# Side-chain replacements in a nanobody against a PIG-L family deacetylase

The target was a PIG-L family deacetylase from Chloroflexota, possibly a single domain of the protein. Its binding site comprised a largely helical surface and the nearby N-terminal segment.

Target sequence: MTTTGTPTTSLHELAGYYDAIYLSPHLDDAILSCGGQIAQCTRRGQRILIVTVMAGDPQEDVENDYIRSLHERWALGRDAAAQRRAEDIAACAILGADPLHWSLPDCIYRLHPVDGRPLYVSDDDIFGDVHPSEQPLVEQIAEWLKTLPAHARCYAPLTVGHHVDHLLVAEAAQRAFGSALYFYEDYPYAQQTDKLKAVIDPSSLSWTPTVVPLSEADLAAKIEAILAYRSQLSTFFTDRADLERQVKGYAASVGGERIWQKRQG

Starting nanobody sequence: QLQLVESGGGLVQAGGSMRLSCAASGFTFIPEMGWHRQAPGKQRELVAKITRVATKYDDSVKGRFTISRDNTKNTVYLQMNSLKVEDTAVYYCAALYVSGSTPEYYWGQGTQVTVSS

Folding the sequences together gives this model.
């Protein structure tokens, strides 16, 4: 009696104006960092789009020890990207935000264009420098960003933690939108003081912070949305109680969620 | 077994009111529920949807229809006021369900709403 349909086909429509667009390198990043402010905005009737750039399936059947170790931690198999996209759709639905999933695969699945070897095979690689062969990706992502709907505000990762995919997205966003960007702290990396300071020197006059205060309802919604990323929780949290403690603790220490802007000049 | 059961449809005169309800059973987690409708010869269209934090309405029903949800019963309601002949359609309950690698909308059987002049 009950019928089914594919939500991404029926909910993908991007017509019209968005009050804000959040650029998420991976399926979780924007909500991990900004889920409270997003809930606040959508509760007020704002239209919010969350664009995940590296949401695609691997182009080829890519397997190595690093990928297997991550899939084991996630309790996912060969359909890992599809499962993570499903989690993101649930998380976005909880917050009342619209998801958009782009086809670029996660860095762990990307191959060298000439010799076909994996580009990133360790933690050192993914938290290191962007591979030189991937300079064309910055331009490609920047071109895709220019096709996004009209919007009032755009949020990009600050790149706390120095993950290659966050670096790619942040650079592309700067090329596409220039100085009109807001930057979110890449949670949970931002709660490590040395990693935040590596991007934002406290003595520097280059950056201006703004704290978005969160209500209890905003914070509760953020936590529920983060819990939808079931496969990713073990990467950062030991259980739900630990998740609540860490998320609430960081929000309390900041006064909410912190957004940065580059100072002009 | 996953089920969505609508109730409350029927015949009503223009200007009248009607309340639809939809009970979901067998779902472990439903991030979004809503109502769609299909008039004869037309495509199925969104009427209203509700999540944990937000509601959205089609422009043609804003101010006349109100969606609400009782999460303890996994039940969604559509209060329809100031009904117009143009609201005549089959109304389908919808639920977004994510239990694996493919998120899907589940649909009820539909309930007929007929608004007579």
């Amino acid at each position: 009696m009950t019928t089914t349909g594919t939500p991404t086909t029926s909910l993908h429509e991007l017509a019209g104006y968005y009050d804000a667009i959040y650029l998420s390198p991976h399926l979780d990043d924007a909500i991990l960092s900004c889920g409270g402010q997003i809930a606040q905005c959508t509760r007020r009737g704002q239209r919010i789009l969350i664009v995940t750039v590296m949401a695609g399936d691997p182009q080829e059947d890519v397997e190595n020890d690093y990928i297997r170790s991550l899939h084991e931690r996630w309790a996912l198999g060969r359909d890992a990207a599809a499962q993570r996209r499903a989690e993101d759709i649930a998380a976005c639905a909880i917050l009342g935000a619209d998801p958009l999933h782009w086809s670029l695969p996660d860095c762990i699945y990307r191959l060298h264009p000439v010799d076909g070897r994996p580009l990133y095979v360790s933690d050192d690689d993914i938290f290191g420098d962007v591979h030189p062969s991937e300079q064309p990706l910055v331009e490609q992502i920047a071109e895709w960003l220019k096709t996004l709907p009209a919007h009032a505000r755009c949020y990009a990762p600050l790149t706390v933690g120095h993950h290659v995919d966050h670096l790619l997205v942040a650079e592309a966003a700067q090329r596409a939108f220039g100085s009109a960007l807001y930057f979110y702290e890449d949670y949970p990396y931002a709660q490590q003081t040395d990693k935040l300071k590596a991007v934002i020197d406290p003595s520097s006059l280059s950056w201006t912070p703004t704290v978005v205060p969160l209500s209890e309802a905003d914070l509760a919604a953020k936590i529920e949305a983060i819990l939808a990323y079931r496969s990713q929780l073990s990467t950062f949290f030991t259980d739900r109680a630990d998740l609540e403690r860490q998320v609430k603790g960081y929000a309390a220490s900041v006064g909410g969620e912190r957004i940065w802007q580059k100072r002009q000049g | 077994q996953l089920q969505l059961v609508e109730s409350g449809g029927g015949l009503v005169q223009a200007g009248g009111s009607m309340r639809l309800s939809c009970a979901a059973s067998g779902f472990t987690f439903i991030p979004e529920m809503g109502w769609h409708r299909q008039a004869p010869g037309k495509q199925r269209e969104l009427v209203a949807k509700i999540t944990r934090v937000a509601t959205k309405y089609d422009d043609s029903v804003k101010g006349r229809f109100t969606i609400s949800r009782d999460n303890t019963k996994n039940t969604v309601y559509l209060q329809m006021n100031s009904l117009k002949v143009e609201d005549t359609a089959v109304y389908y309950c919808a639920a977004l369900y994510v239990s694996g690698s493919t998120p899907e909308y589940y649909w009820g059987q539909g309930t007929q709403v007929t608004v007579s002049s």

All structures were modelled, and each outcome came from a computed interface score rather than a measurement. Numbering is sequential along each chain, not by an antibody scheme.

In the starting model, the binder's CDR1 and CDR2 lay around target A93 and I94, while CDR3 reached from target D79 and I89 to the N-terminal segment. Each trial modified the template, meaning the best design so far, and was compared with it.

## Trial 1: G100->L

The CDR3 replacement G100->L was inferior by the score. Glycine had only grazed target Q83 and A86, and the variant could not be placed reliably. Leucine may have been too bulky, or the loop may have needed glycine's backbone freedom.

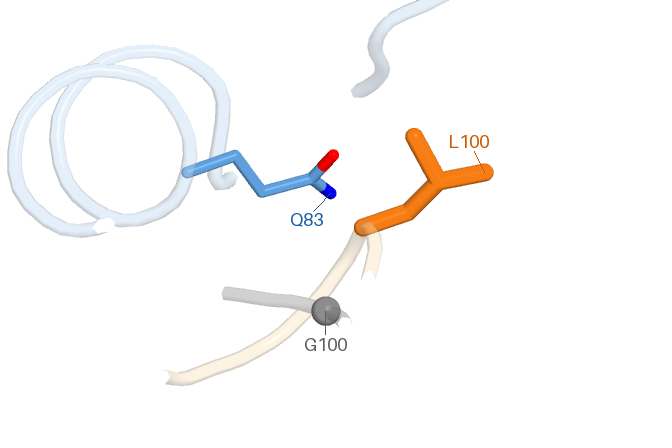
G100->L near target Q83, with the old side chain gray, the new one orange and target residues blue. Each close-up shows one of several predicted models, with close polar atoms joined by dashes; a bond that most other predictions lack is treated as absent in the text.

## Trial 2: P31->Y/A54->S

Pairing P31->Y in CDR1 with A54->S in CDR2 gave an inferior score. Proline had rested on target A90 and A93, and alanine on target T42. With two changes and no dependable model of the complex, neither could be blamed individually.

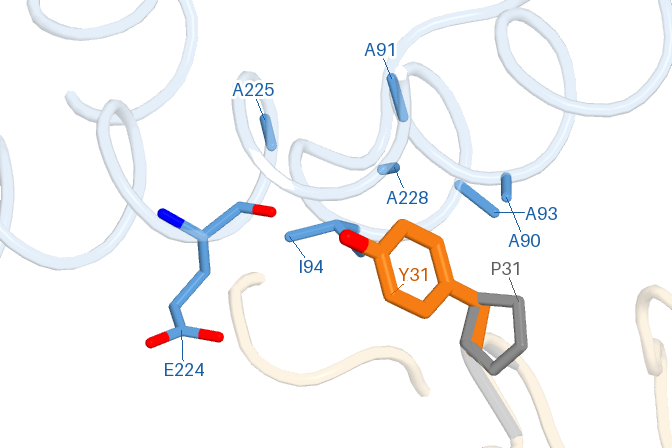
P31->Y, overlaid on the template's pose, near target A90, A93, I94 and E224.

## Trial 3: L96->F

By the score, L96->F in CDR3 was inferior to the template. Leucine had packed against target I89, but the variant's placement was uncertain. Both side chains are hydrophobic, which suggested that size or shape mattered here.

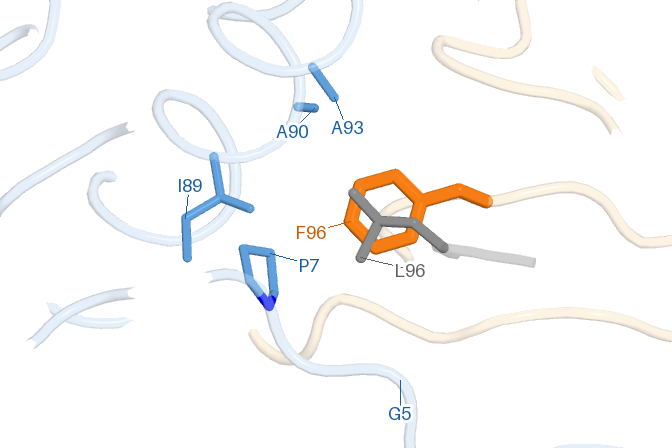
L96->F beside target P7, I89, A90 and A93.

## Trial 4: Y105->S

Y105->S in CDR3 also proved inferior, leaving the starting design as the template. The tyrosine had lain against target P7 and L11. Serine probably could not cover the same nonpolar surface, although no reliable pose was available to confirm this.

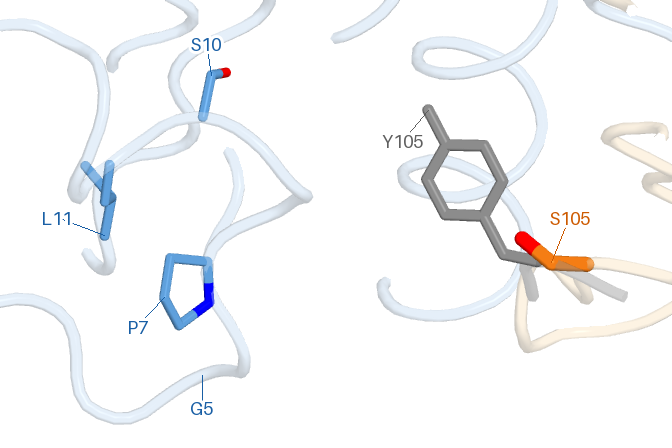
Y105->S near target P7, S10 and L11.

## Trial 5: T51->S

The CDR2 replacement T51->S was superior by the score and entered the template. Threonine had packed against target A93 and hydrogen-bonded to its backbone. Serine bonded to the backbones of both A93 and I94 and packed against I94. Removing a methyl group plausibly let the hydroxyl sit better against the helix, outweighing a lost contact between binder Y105 and target L11.

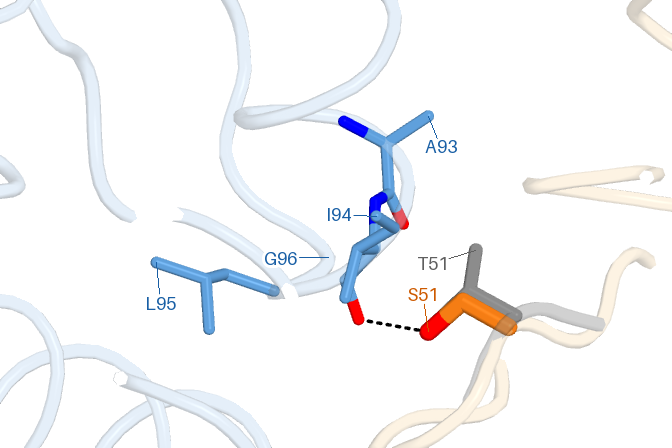
T51->S beside target A93, I94, L95 and G96.

## Trial 6: R52->V/A54->G

The CDR2 pair R52->V/A54->G scored as far inferior and was discarded. Arginine had contacted target I94, A221 and E224, forming a salt bridge with the glutamate, while alanine had touched target T42. The variant had no trustworthy pose. Shorter side chains probably gave up contacts, but their separate costs were unknown.

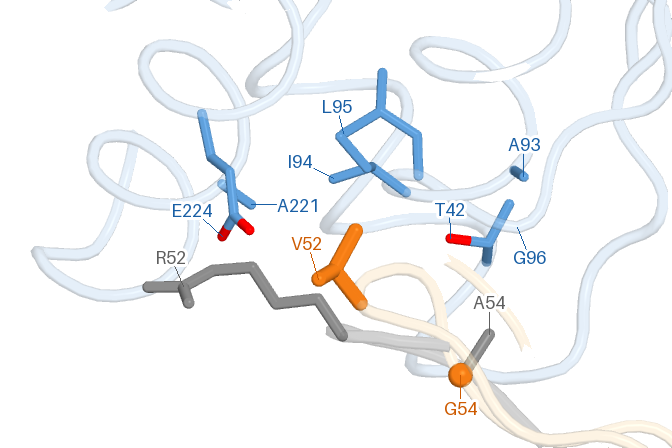
R52->V/A54->G, overlaid on the template's pose, near target T42, I94, A221 and E224.

## Trial 7: P103->A

P103->A in CDR3 was far superior by the score and was carried forward with S51. Proline had contacted target P7, A86 and I89, whereas alanine kept only the latter two. Elsewhere, binder P31 gained contact with target A93. These modest differences did not explain so large a gain, though removing proline's backbone constraint may have helped the loop settle.

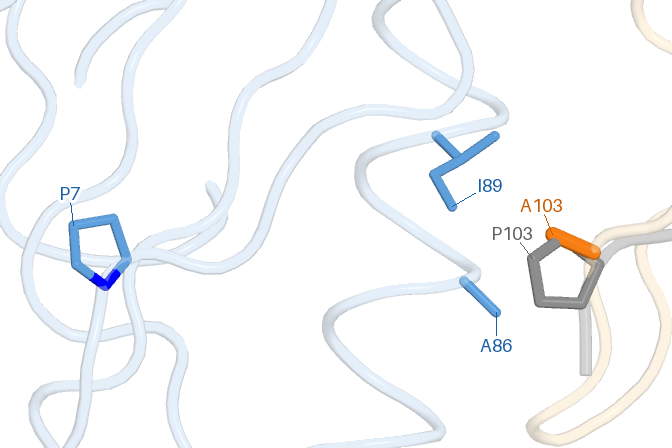
P103->A with target P7, A86 and I89.

## Trial 8: A54->K/G100->L

Together, A54->K/G100->L produced a far inferior score. In the template, alanine had met target T42, and glycine had brushed target Q83 and A86. The variant could not be positioned with confidence. G100->L alone had been unfavorable on an earlier template and probably contributed, but the effect of lysine was not isolated.

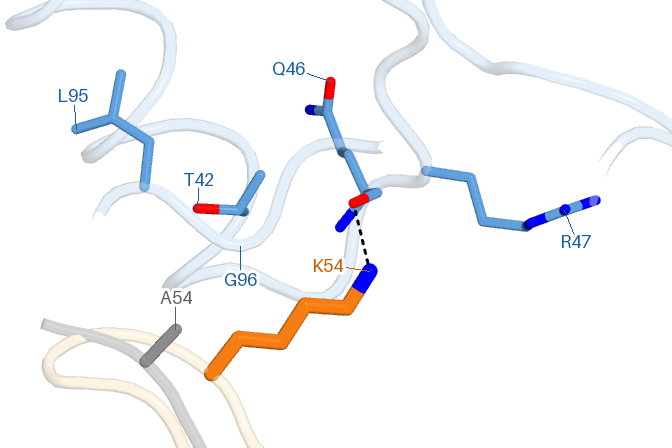
A54->K near target T42, Q46 and R47.

## Trial 9: G100->T

The single replacement G100->T was far inferior by the score. Where glycine had lightly touched target Q83 and A86, threonine lightly touched Q83 and R230. The binder shifted, and its S101 lost packing against target A82 and Q83. A residue with little direct contact thus appeared to matter through the positioning of its neighbors.

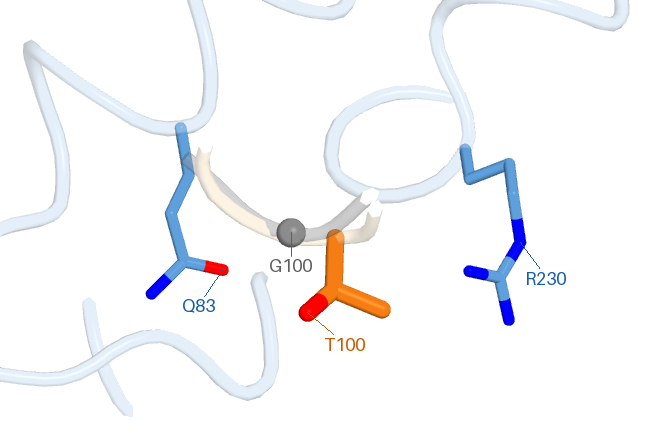
G100->T with target Q83 and R230.

## Trial 10: S101->N

S101->N in CDR3 left the score essentially unchanged, so serine stayed. Asparagine preserved the packing against target A82 and Q83 and added a hydrogen bond to target D79. Such a bond can bring little net benefit, because both partners give up bonds to water to form it.

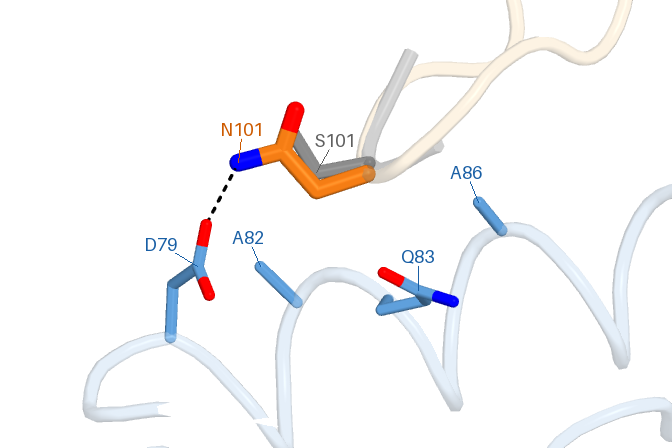
S101->N beside target D79, A82 and Q83.

## Trial 11: E32->I/G100->H

The combination E32->I/G100->H was far inferior to the template. The CDR1 glutamate had scarcely reached target A93, glycine had skimmed target Q83 and A86, and the variant's pose was unresolved. The result fitted a need for glycine at position 100, although E32->I could have added its own penalty.

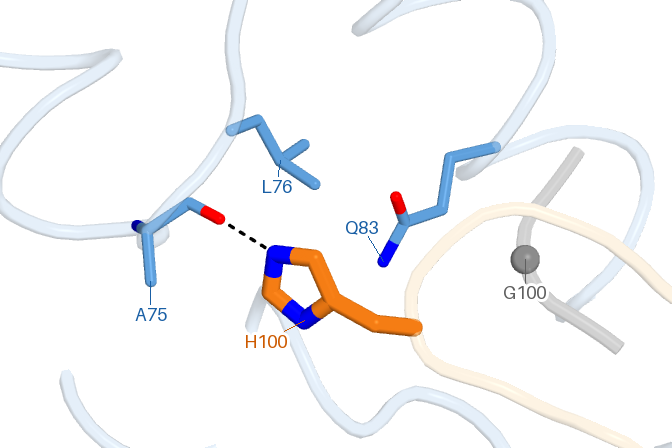
G100->H near target A75, L76 and Q83.

## Trial 12: S101->R/Y105->N

The score ranked S101->R/Y105->N as inferior. Arginine exchanged serine's packing against target A82 and Q83 for contact and a salt bridge with target D79. Binder position 105 had no persistent contact before or after. Binder P31 lost target A93, while binder K56 was no longer near the like-charged target R47. Apparently better charge pairing was therefore not enough, and either replacement could have caused the decline.

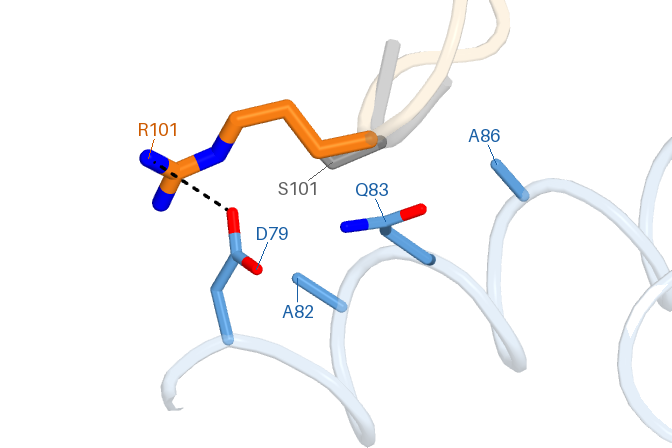
S101->R beside target D79, A82 and Q83.

## Trial 13: R52->Y/V53->N

With R52->Y/V53->N in CDR2, the design was superior by the score and became the template. Tyrosine kept arginine's packing against target I94 and E224 and added A221. Asparagine retained valine's contacts with target A39 and L95 and also reached A221.

Binder N53 further hydrogen-bonded to the backbones of target A39 and L95 and to target T42 and R43, while its own backbone bonded to that of target I94. An amide can both donate and accept hydrogen bonds, so it plausibly satisfied polar groups that valine could not. The gain nevertheless belonged to the pair, since neither replacement was tried alone.

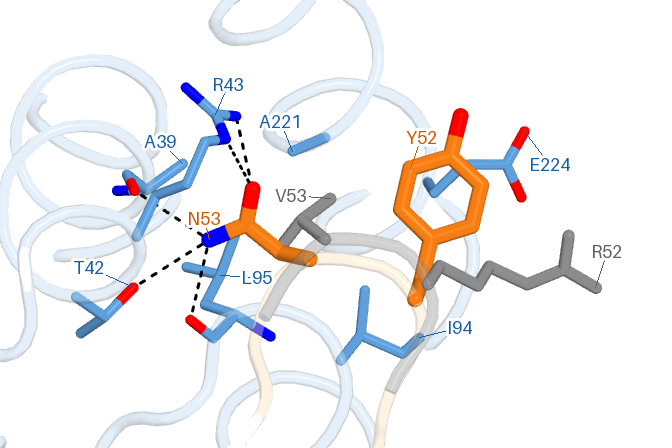
R52->Y/V53->N among target A39, T42, R43, I94, L95, A221 and E224.

## Trial 14: E104->A

E104->A in CDR3 was comparable to the template by the score and was not kept. Glutamate had made marginal contact with target P7, and alanine made none that persisted, suggesting that this side chain contributed little.

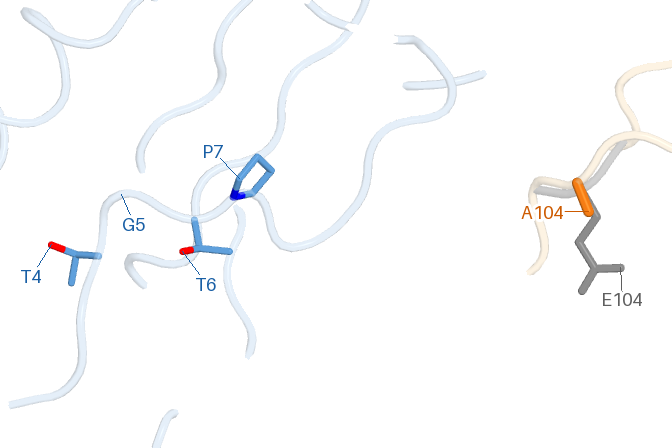
E104->A near target T4, G5, T6 and P7.

## T51->S/R52->Y/V53->N/P103->A

The best design carried these four replacements. It was far superior to the start by the score, and its interface was predicted with confidence.

Final nanobody sequence: QLQLVESGGGLVQAGGSMRLSCAASGFTFIPEMGWHRQAPGKQRELVAKISYNATKYDDSVKGRFTISRDNTKNTVYLQMNSLKVEDTAVYYCAALYVSGSTAEYYWGQGTQVTVSS

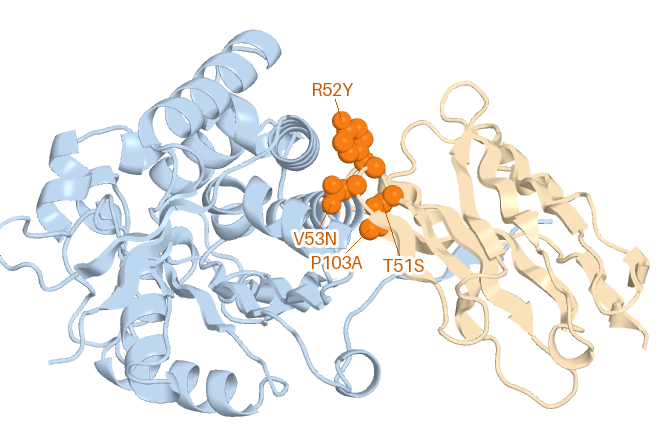
The whole final complex, with the target pale blue, the binder pale orange and side chains that differ from the start as orange spheres.

## What the predictions favored

In CDR2, the predictions favored polar side chains able to reach the target backbone from A93 to L95: serine at binder position 51 and asparagine at 53, the latter paired with a tyrosine at 52 lying across target I94, A221 and E224.

The nonpolar target surface of A86, I89 and A90 was covered by binder F29, P31, L96, V98 and A103. Here, alanine was strongly preferred to proline at 103, and leucine was preferred to phenylalanine at 96. Serine or asparagine served about equally at binder position 101, against target A82 and Q83.

The predictions argued against replacing binder G100, since every variant that did so was inferior, and against reducing Y105 to serine or shortening positions 52 and 54 together. An added hydrogen bond or salt bridge to target D79 did not ensure better predicted binding.